Designing a minibinder against GrdX

The target is GrdX, a bacterial protein, and the sequence shown may be a single domain of it. Its binding site combines a largely nonpolar helix face, bordered by charged residues, with neighbouring loops and part of a second helix.

Target sequence: MEFTIVTNNSEVSKKYGDTYNVHYEQCSYEGILTVARDYVHKGYGLLTHPLSGSVKPNETPFKTIIVVKNNVDHSMDSLKIIESSIETASKFKYSKKTTDEEILDDFRCIDLSLVENVINRLA

The starting binder has 70 residues and three helices: GLLERSKEVWEEYAEVNPDIDSDSSEEIEEYLRIVLRIMEENPVLAEQIEEDFEIFINAMEKLIARRRRR

This is the structural model for those sequences.
């Protein structure tokens, strides 16, 4: 299965960039959702739900979404999911964002753990 | 259940990390209600979402334990 890892988390790019297709982008949480949406518009399907694995969007700046080249039917379901995810994330823009590097490292690690679980299931 | 536990571990993490906004409990509850609705409407995705929250809880518990040992 050929999949693409869409991420703003440098630890994900560092771990998987030599093995898998990684699209790394230095952008906000909402920014990475729009990059994933661009993939879905090109006919890719979502393998992961964009809102999963956190209690509050935009509290962590880091997000990883895995997409795969799919047939048209998967693209239609994924379009609905990514658009509603972007709308939902915009409702939680108010969150204060941390600049504490130790906390940011924690958030990178949590995001990486979620990705590792998905990758391990695909292998 | 699982989402309630996810909120609990987040709040514990916020207690040991003063840079995190502790006044977000109502926003977390609103967000988690949206997640519950997503799971109800998408049974196929519900299992994946549950696994993601289990991973989140386990990771947070380890990070909290590390902070308390320092």

All structures here are computed, and every effect on binding is a judgement drawn from a structure prediction model's assessment of the interface, with nothing measured. Each step changes a few binder residues in the running best, initially the starting design, and is compared with it.

1. What happens on changing Asp52 to His and Phe56 to Trp, both in helix 3? Prediction: Computed binding goes down. His52 keeps the aspartate's hydrogen bond to target Ser52. Trp56 still covers the target loop from Gly53 to Val55, and adds a hydrogen bond to the Gly53 backbone and contact with target Ile110. Binder Phe53 loses touch with that glycine, but the contacts do not clearly explain the decline. Neither change is kept.

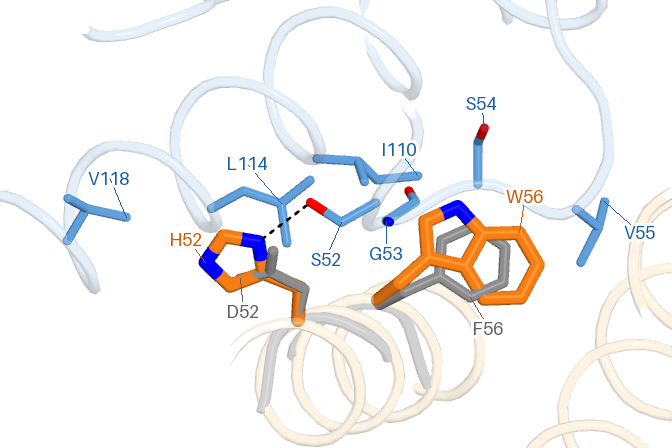
Phe56 to Trp and Asp52 to His near target Ser52, Gly53 and Ile110, with old side chains gray, new ones orange and target residues blue. Dashes in these pictures mark polar contacts in a single prediction; the description keeps to bonds found in a majority of the models.

2. How does the binder respond to Trp10 to Leu, Tyr31 to Glu and Gln48 to Glu, one in each helix? Prediction: The modelled interaction gets much weaker, and the changes are dropped. Tyr31 lies among target Leu51, Val55, Lys56, Pro57, Thr88 and Phe92, whereas glutamate reaches only Phe92. Leu10 loses the tryptophan's contacts with target Glu59 and Phe107. Glu48 gains a salt bridge to target Arg121, which apparently cannot offset the lost nonpolar contact.

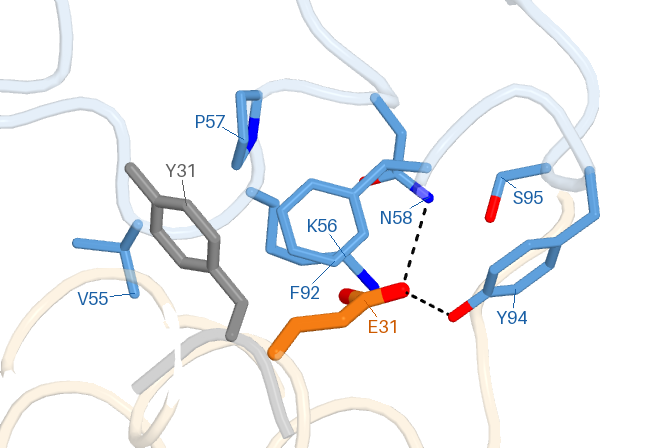
Tyr31 to Glu beside target Val55, Lys56, Pro57 and Phe92.

3. What follows from Tyr13 to Ile in helix 1, together with Tyr31 to Ala? Prediction: Predicted affinity decreases sharply. Tyr13 hydrogen-bonds to target Asp106, while isoleucine has no hydroxyl and finds no lasting partner. Ala31 retains only target Pro57 and Phe92, and binder Trp10 loses target Val55 and Phe107. Either change could be responsible, and both are discarded.

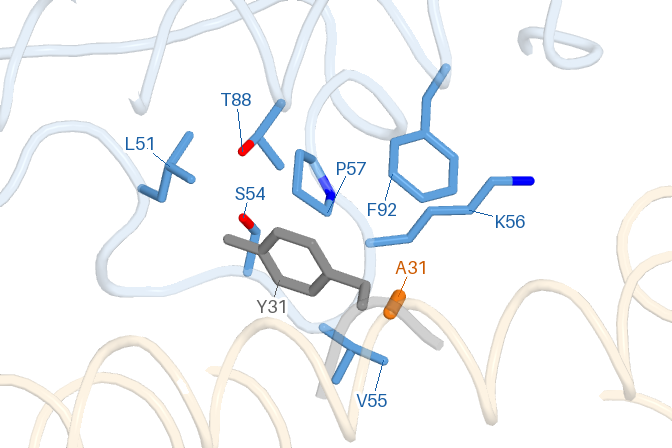
Tyr31 to Ala among target Leu51, Pro57, Thr88 and Phe92.

4. What is the effect of Ile34 to Ala in helix 2, with Ile49 to Leu and Glu51 to Gln in helix 3? Prediction: Computed binding stays about level, so the running best stands. Ala34 gives up most of the isoleucine's contact with target Thr88 and Phe92, while Leu49 settles more closely against target His49 and Ser52. Gln51 replaces a salt bridge to target Arg121 with a hydrogen bond. Gains and losses may cancel.

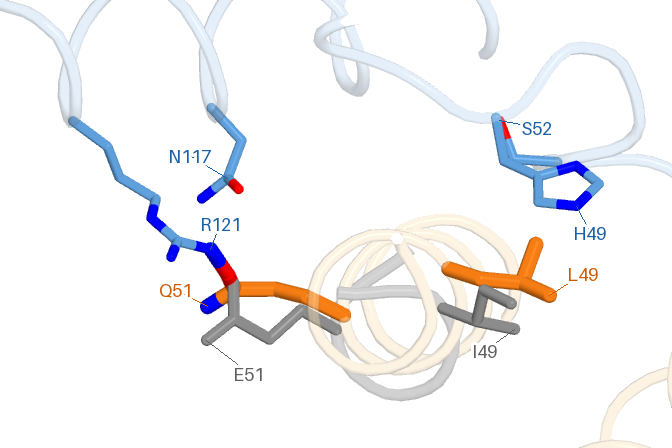
Glu51 to Gln and Ile49 to Leu near target His49, Ser52 and Arg121.

5. How do Lys7 to Trp, Tyr13 to Ile and Ile28 to Gln, in the first two helices, fare? Prediction: The combination is expected to hurt greatly and is set aside. None of the new side chains holds a steady contact with the target. The hydrogen bond from Tyr13 to target Asp106 disappears, as does the nonpolar contact between Ile28 and target Val55. Lys7 only grazes that valine, so its replacement probably costs less.

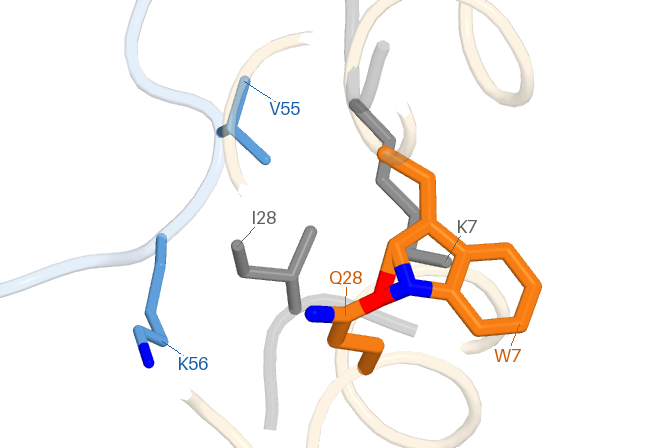
Ile28 to Gln and Lys7 to Trp near target Val55 and Lys56.

6. What if Tyr13 to Ala accompanies Asp19 to Tyr, in the loop after helix 1? Prediction: Computed binding goes down steeply. Ala13 cannot reach target Asp106. Tyr19 rests against target Lys97, Thr98 and Ile103, but lacks the aspartate's hydrogen bond to Thr98. Added surface seems a poor substitute for these polar links, and the pair is dropped.

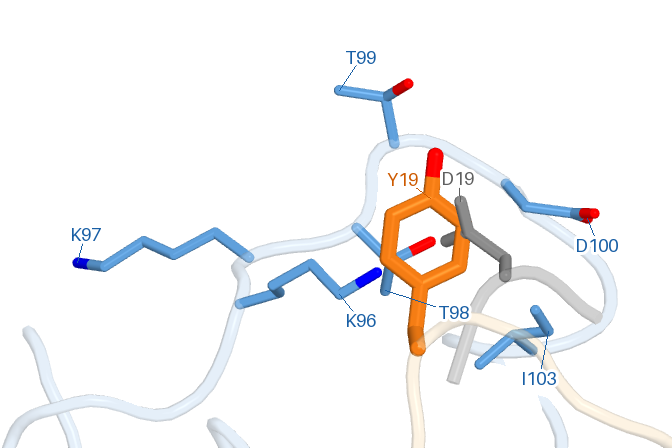
Asp19 to Tyr beside target Lys97, Thr98 and Ile103.

7. What comes of Ile20 to Gln in that same loop, plus Glu51 to Thr? Prediction: There is a large decrease in predicted affinity, and neither change is kept. Gln20 trades nonpolar contact with target Ile103 for a hydrogen bond to target Glu59. Thr51 loses the salt bridge to target Arg121. Since step 4 tolerates losing that bridge, suspicion leans toward position 20, though its effect is not isolated.

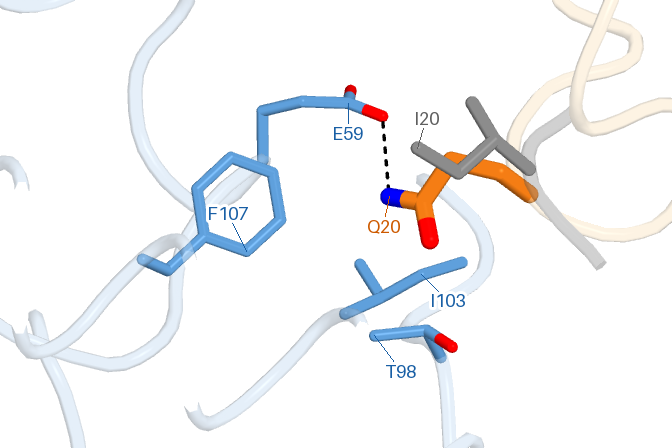
Ile20 to Gln with target Glu59, Ile103 and Phe107.

8. Where do the loop changes Asp19 to Glu and Asp21 to Trp lead, alongside Ile34 to Tyr? Prediction: The modelled interaction gets weaker. The longer Glu19 loses the hydrogen bond to target Thr98 and sits near target Asp100, where like charges may repel. Trp21 only brushes the target. Tyr34 gains hydrogen bonds to target Ser84 and Thr88 but leaves Phe92. The running best is unchanged.

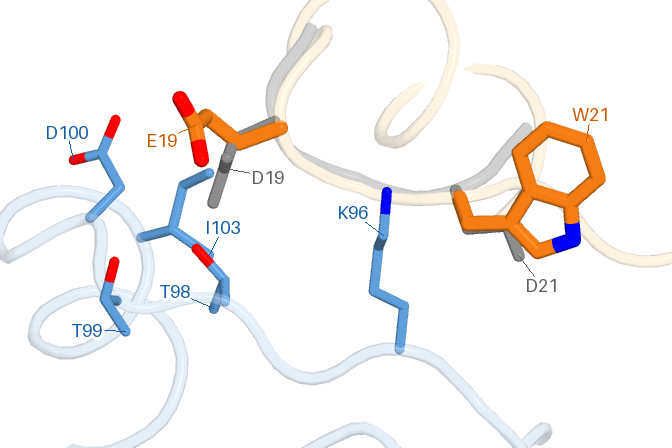
Asp19 to Glu and Asp21 to Trp near target Lys96, Thr98 and Asp100.

9. What does pairing Tyr13 to Val with Tyr31 to Met do? Prediction: It is expected to hurt a great deal and is not carried forward. Methionine preserves nonpolar contact with target Leu51, Val55 and Pro57, but not Thr88 or Phe92. Val13 loses the hydrogen bond to target Asp106. Steps 3, 5 and 6 also remove Tyr13 and fall heavily, which suggests that it matters, although it never changes alone.

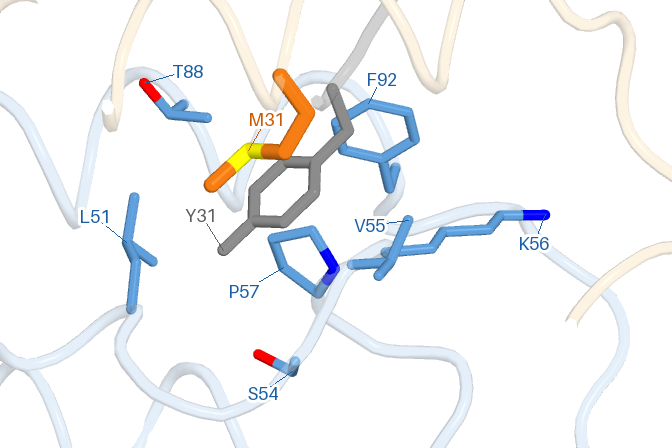
Tyr31 to Met among target Leu51, Val55, Pro57 and Phe92.

10. How does the design fare with Asp21 to Met, Tyr31 to Thr and, in helix 3, Phe53 to Tyr? Prediction: Predicted affinity is essentially unchanged, and the running best stays. Met21 has no steady partner. Thr31 keeps only target Val55 and Pro57, losing the tyrosine's hydrogen bond to the target Leu51 backbone. The new hydroxyl of Tyr53 bonds to the backbone of target Leu51 and Ser54, which may compensate.

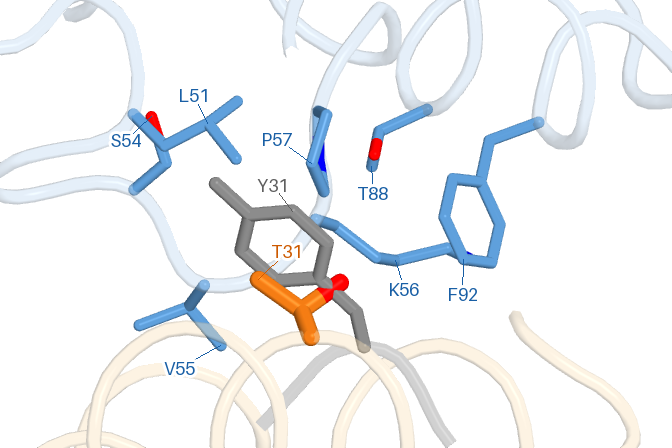
Tyr31 to Thr with target Leu51, Ser54, Val55 and Pro57.

11. What results from Gln48 to Asn and Glu51 to Gln, a turn apart in helix 3? Prediction: Computed binding hardly moves. The shorter Asn48 loses a hydrogen bond to the target Leu47 backbone. Gln51 hydrogen-bonds to target Arg121, and binder Asp52 takes over the salt bridge. This polar edge appears able to rearrange at little cost. Neither change is adopted.

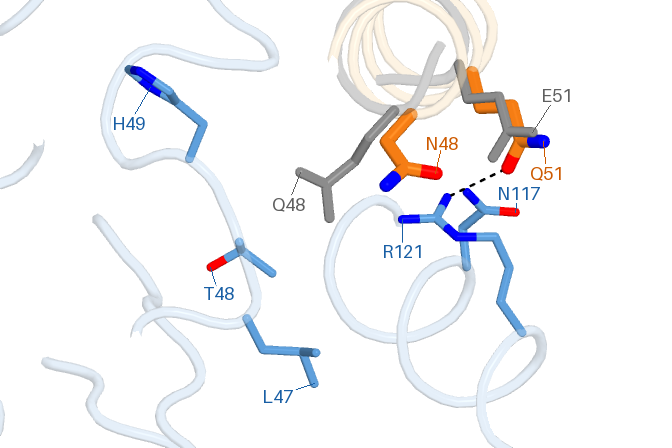
Gln48 to Asn and Glu51 to Gln near target Leu47 and Arg121.

12. What happens with Ile20 to Trp, Tyr31 to Ile and Phe56 to Leu? Prediction: Predicted affinity decreases, so the set is dropped. Trp20 leaves target Ile103 for Lys56 and Glu59. Ile31 loses target Leu51, Pro57 and Thr88, and Leu56 shifts from the target loop to Ile110. Binder Tyr13 also loses its hydrogen bond to target Asp106. All the replacements are hydrophobic, so shape is a plausible problem.

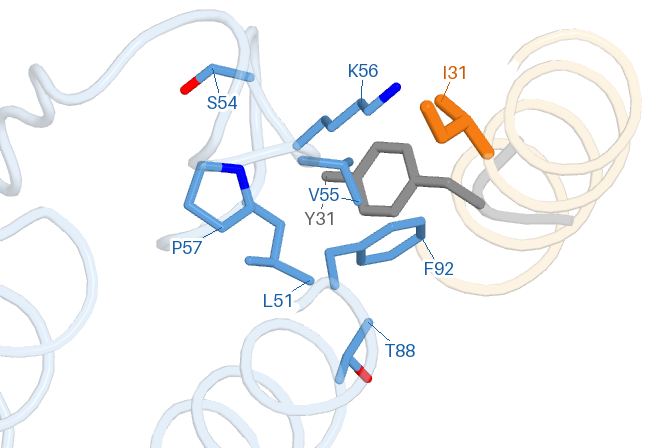
Tyr31 to Ile beside target Val55, Lys56 and Phe92.

13. How do Glu51 to Lys and Phe56 to Tyr affect the interface? Prediction: The modelled interaction is about as strong as before. Lys51 forfeits the salt bridge to target Arg121. Tyr56 keeps the ring's contacts with target Gly53, Ser54 and Val55, reaches Ile110 and hydrogen-bonds to Glu59. The effects may balance, or both may be small. The starting design remains the running best.

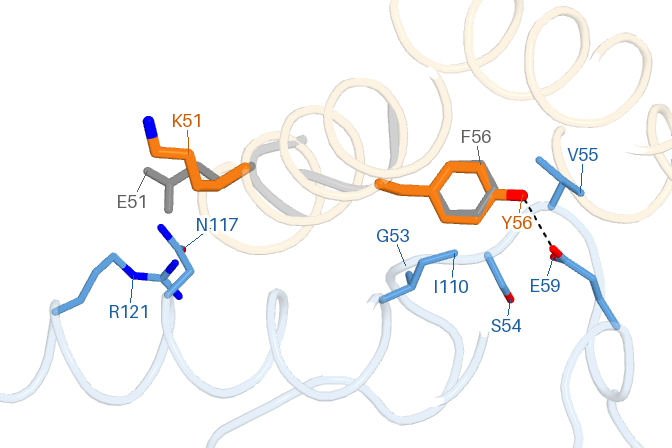
Phe56 to Tyr and Glu51 to Lys with target Val55, Glu59, Ile110 and Arg121.

14. What follows from Glu51 to Arg and Leu63 to Phe, both in helix 3? Prediction: Computed binding goes up, and both changes enter the running best. Phe63 keeps the leucine's contacts with target Asp106 and Ile110 and extends to Cys109. Arg51 lies against target Arg121, replacing a salt bridge with a meeting of like charges. Binder Asp19 also gains polar links to target Lys96 and Thr99. The broader ring is a plausible source of the gain, but neither change is tested alone.

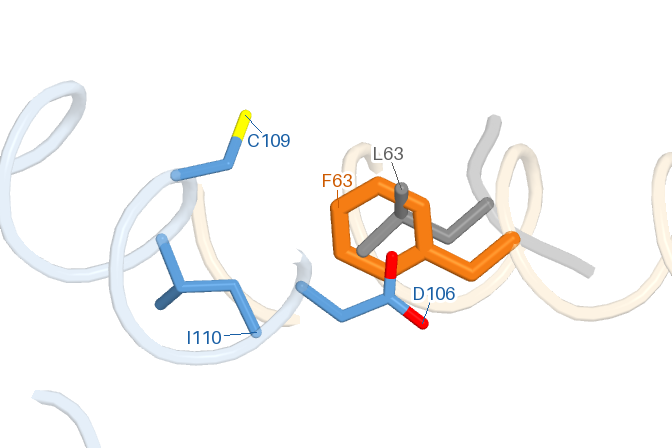
Leu63 to Phe against target Asp106, Cys109 and Ile110.

15. What is the effect of Tyr31 to Phe and Ile38 to Leu, both in helix 2? Prediction: The pair is expected to make little difference and is not kept. Phe31 loses the hydrogen bond to the target Leu51 backbone, yet its ring fills the same pocket and also meets target Lys56. Leu38 loosens the contact with target His49. The tyrosine hydroxyl appears dispensable when the ring remains.

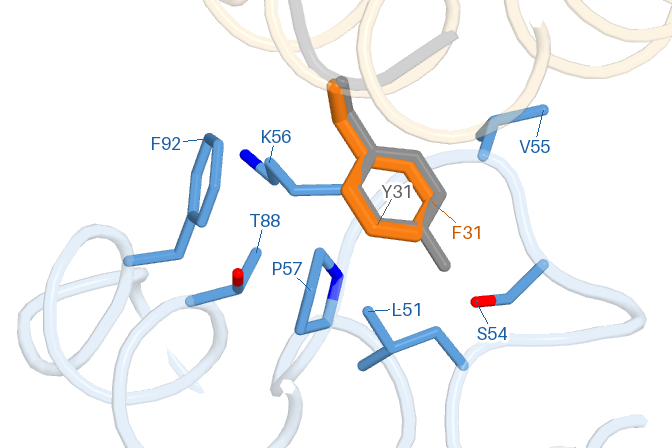
Tyr31 to Phe among target Leu51, Val55, Pro57 and Phe92.

16. What if Tyr31 to Phe comes with Leu45 to Phe and Ala59 to Leu in helix 3? Prediction: The modelled interaction gets stronger, and all three changes join the running best. Leu45 meets only target His49, whereas Phe45 also reaches Leu46, Thr48 and Ile81. Leu59 sits against target Cys109 and Ile110, a surface that alanine scarcely reaches. Phe31 behaves as in step 15, so the gain probably comes from added nonpolar coverage at position 45, 59 or both.

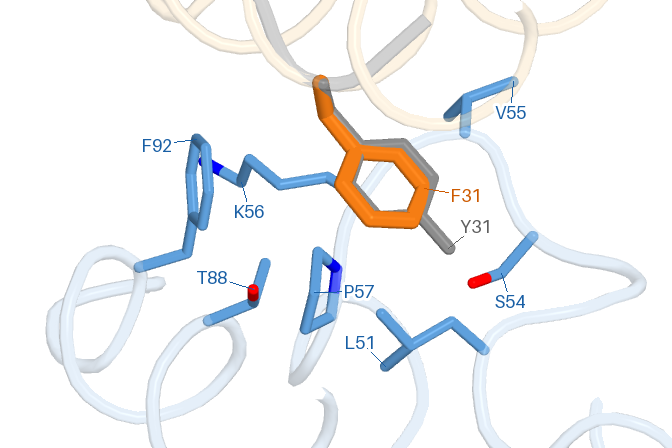
Tyr31 to Phe with target Leu51, Lys56, Thr88 and Phe92.

17. How does the binder respond to Trp10 to Tyr and Ile20 to Leu? Prediction: Predicted affinity holds roughly steady, leaving the running best in place. Tyr10 keeps target Val55 and gains a hydrogen bond to Glu59, but loses Phe107. Leu20 retains target Ile103 and picks up Phe107, perhaps covering what the smaller ring leaves open.

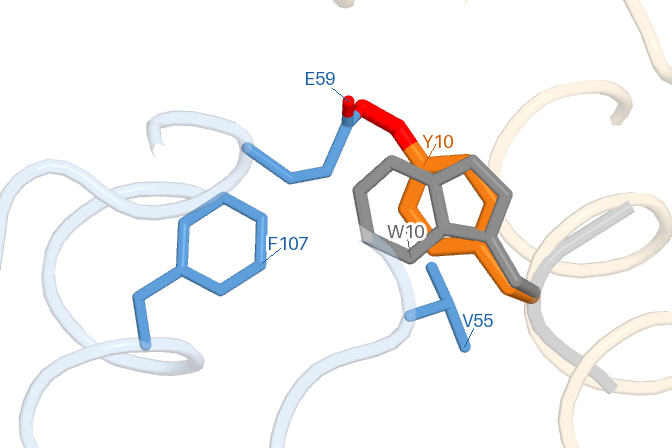
Trp10 to Tyr near target Val55, Glu59 and Phe107.

18. What comes of Asp19 to Ser, Ile34 to Trp and Arg51 to His? Prediction: Computed binding goes far down, and the changes are discarded. The variant cannot be placed reliably on the target, so its contacts are unknown. Serine may fail to reproduce the hydrogen bonds from Asp19 to the target loop around Thr98, and tryptophan may crowd target Thr88 and Phe92, but both ideas are conjecture.

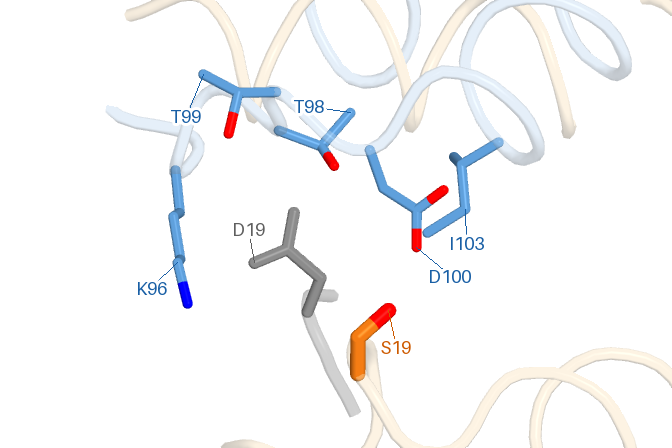
Asp19 to Ser near target Lys96, Thr98 and Thr99, with the variant laid onto the earlier design's pose.

19. Where do Asp21 to His, Ile49 to Ser and Arg51 to Tyr lead? Prediction: They are expected to hurt severely, and none is kept. Again the binder's placement is too uncertain to give contacts. In the running best, Ile49 touches target His49, Arg51 touches target Arg121 and Asp21 is peripheral. Losing the nonpolar isoleucine might contribute, but the cause is unresolved.

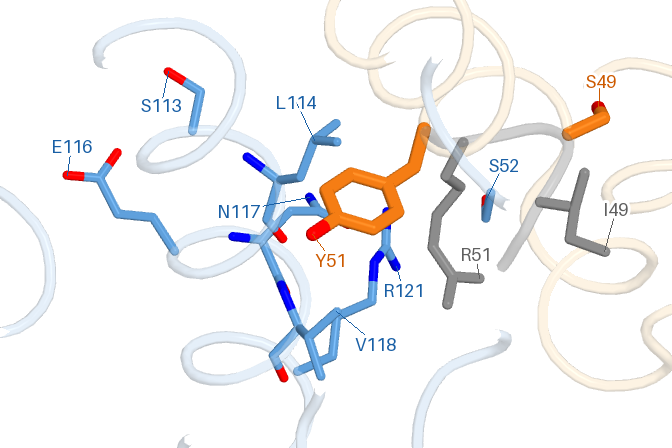
Arg51 to Tyr and Ile49 to Ser near target Ser52, Asn117 and Arg121, with the variant overlaid on the earlier design's pose.

The best design overall comes from step 16, and its predicted binding is far better than the start's. It carries Tyr31 to Phe, Leu45 to Phe, Glu51 to Arg, Ala59 to Leu and Leu63 to Phe, and its interface is modelled with confidence.

Final sequence: GLLERSKEVWEEYAEVNPDIDSDSSEEIEEFLRIVLRIMEENPVFAEQIERDFEIFINLMEKFIARRRRR

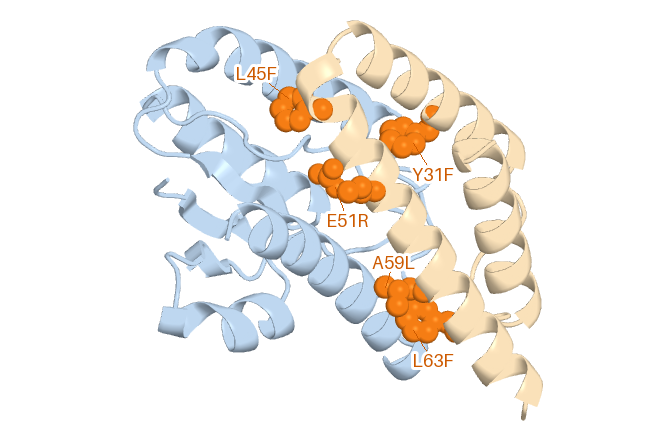
The final complex, with the target pale blue, the binder pale orange and side chains that differ from the start as orange spheres.

Against GrdX, the predictions favor generous nonpolar coverage from binder helix 3: Phe45 on the patch around target His49, and Leu59 and Phe63 over target Cys109 and Ile110. They also favor phenylalanine or tyrosine at binder positions 53 and 56, beside the target loop, and at 31, between that loop and target Phe92. A smaller residue at 31 is tolerated only in the variant that also has Tyr53.

Toward the binder's N terminus, the predictions favor an aromatic ring at 10, Tyr13 bonded to target Asp106, the short acid Asp19 at target Thr98, and isoleucine or leucine at 20 against target Ile103. Binder position 51 does not appear to need its salt bridge. The changes to avoid, bearing in mind that all are tested in combination, are stripping the ring from 13, replacing Asp19, putting polar side chains at 20 or 28, and placing a charge at 31. Extra hydrogen bonds alone are no assurance of stronger predicted binding.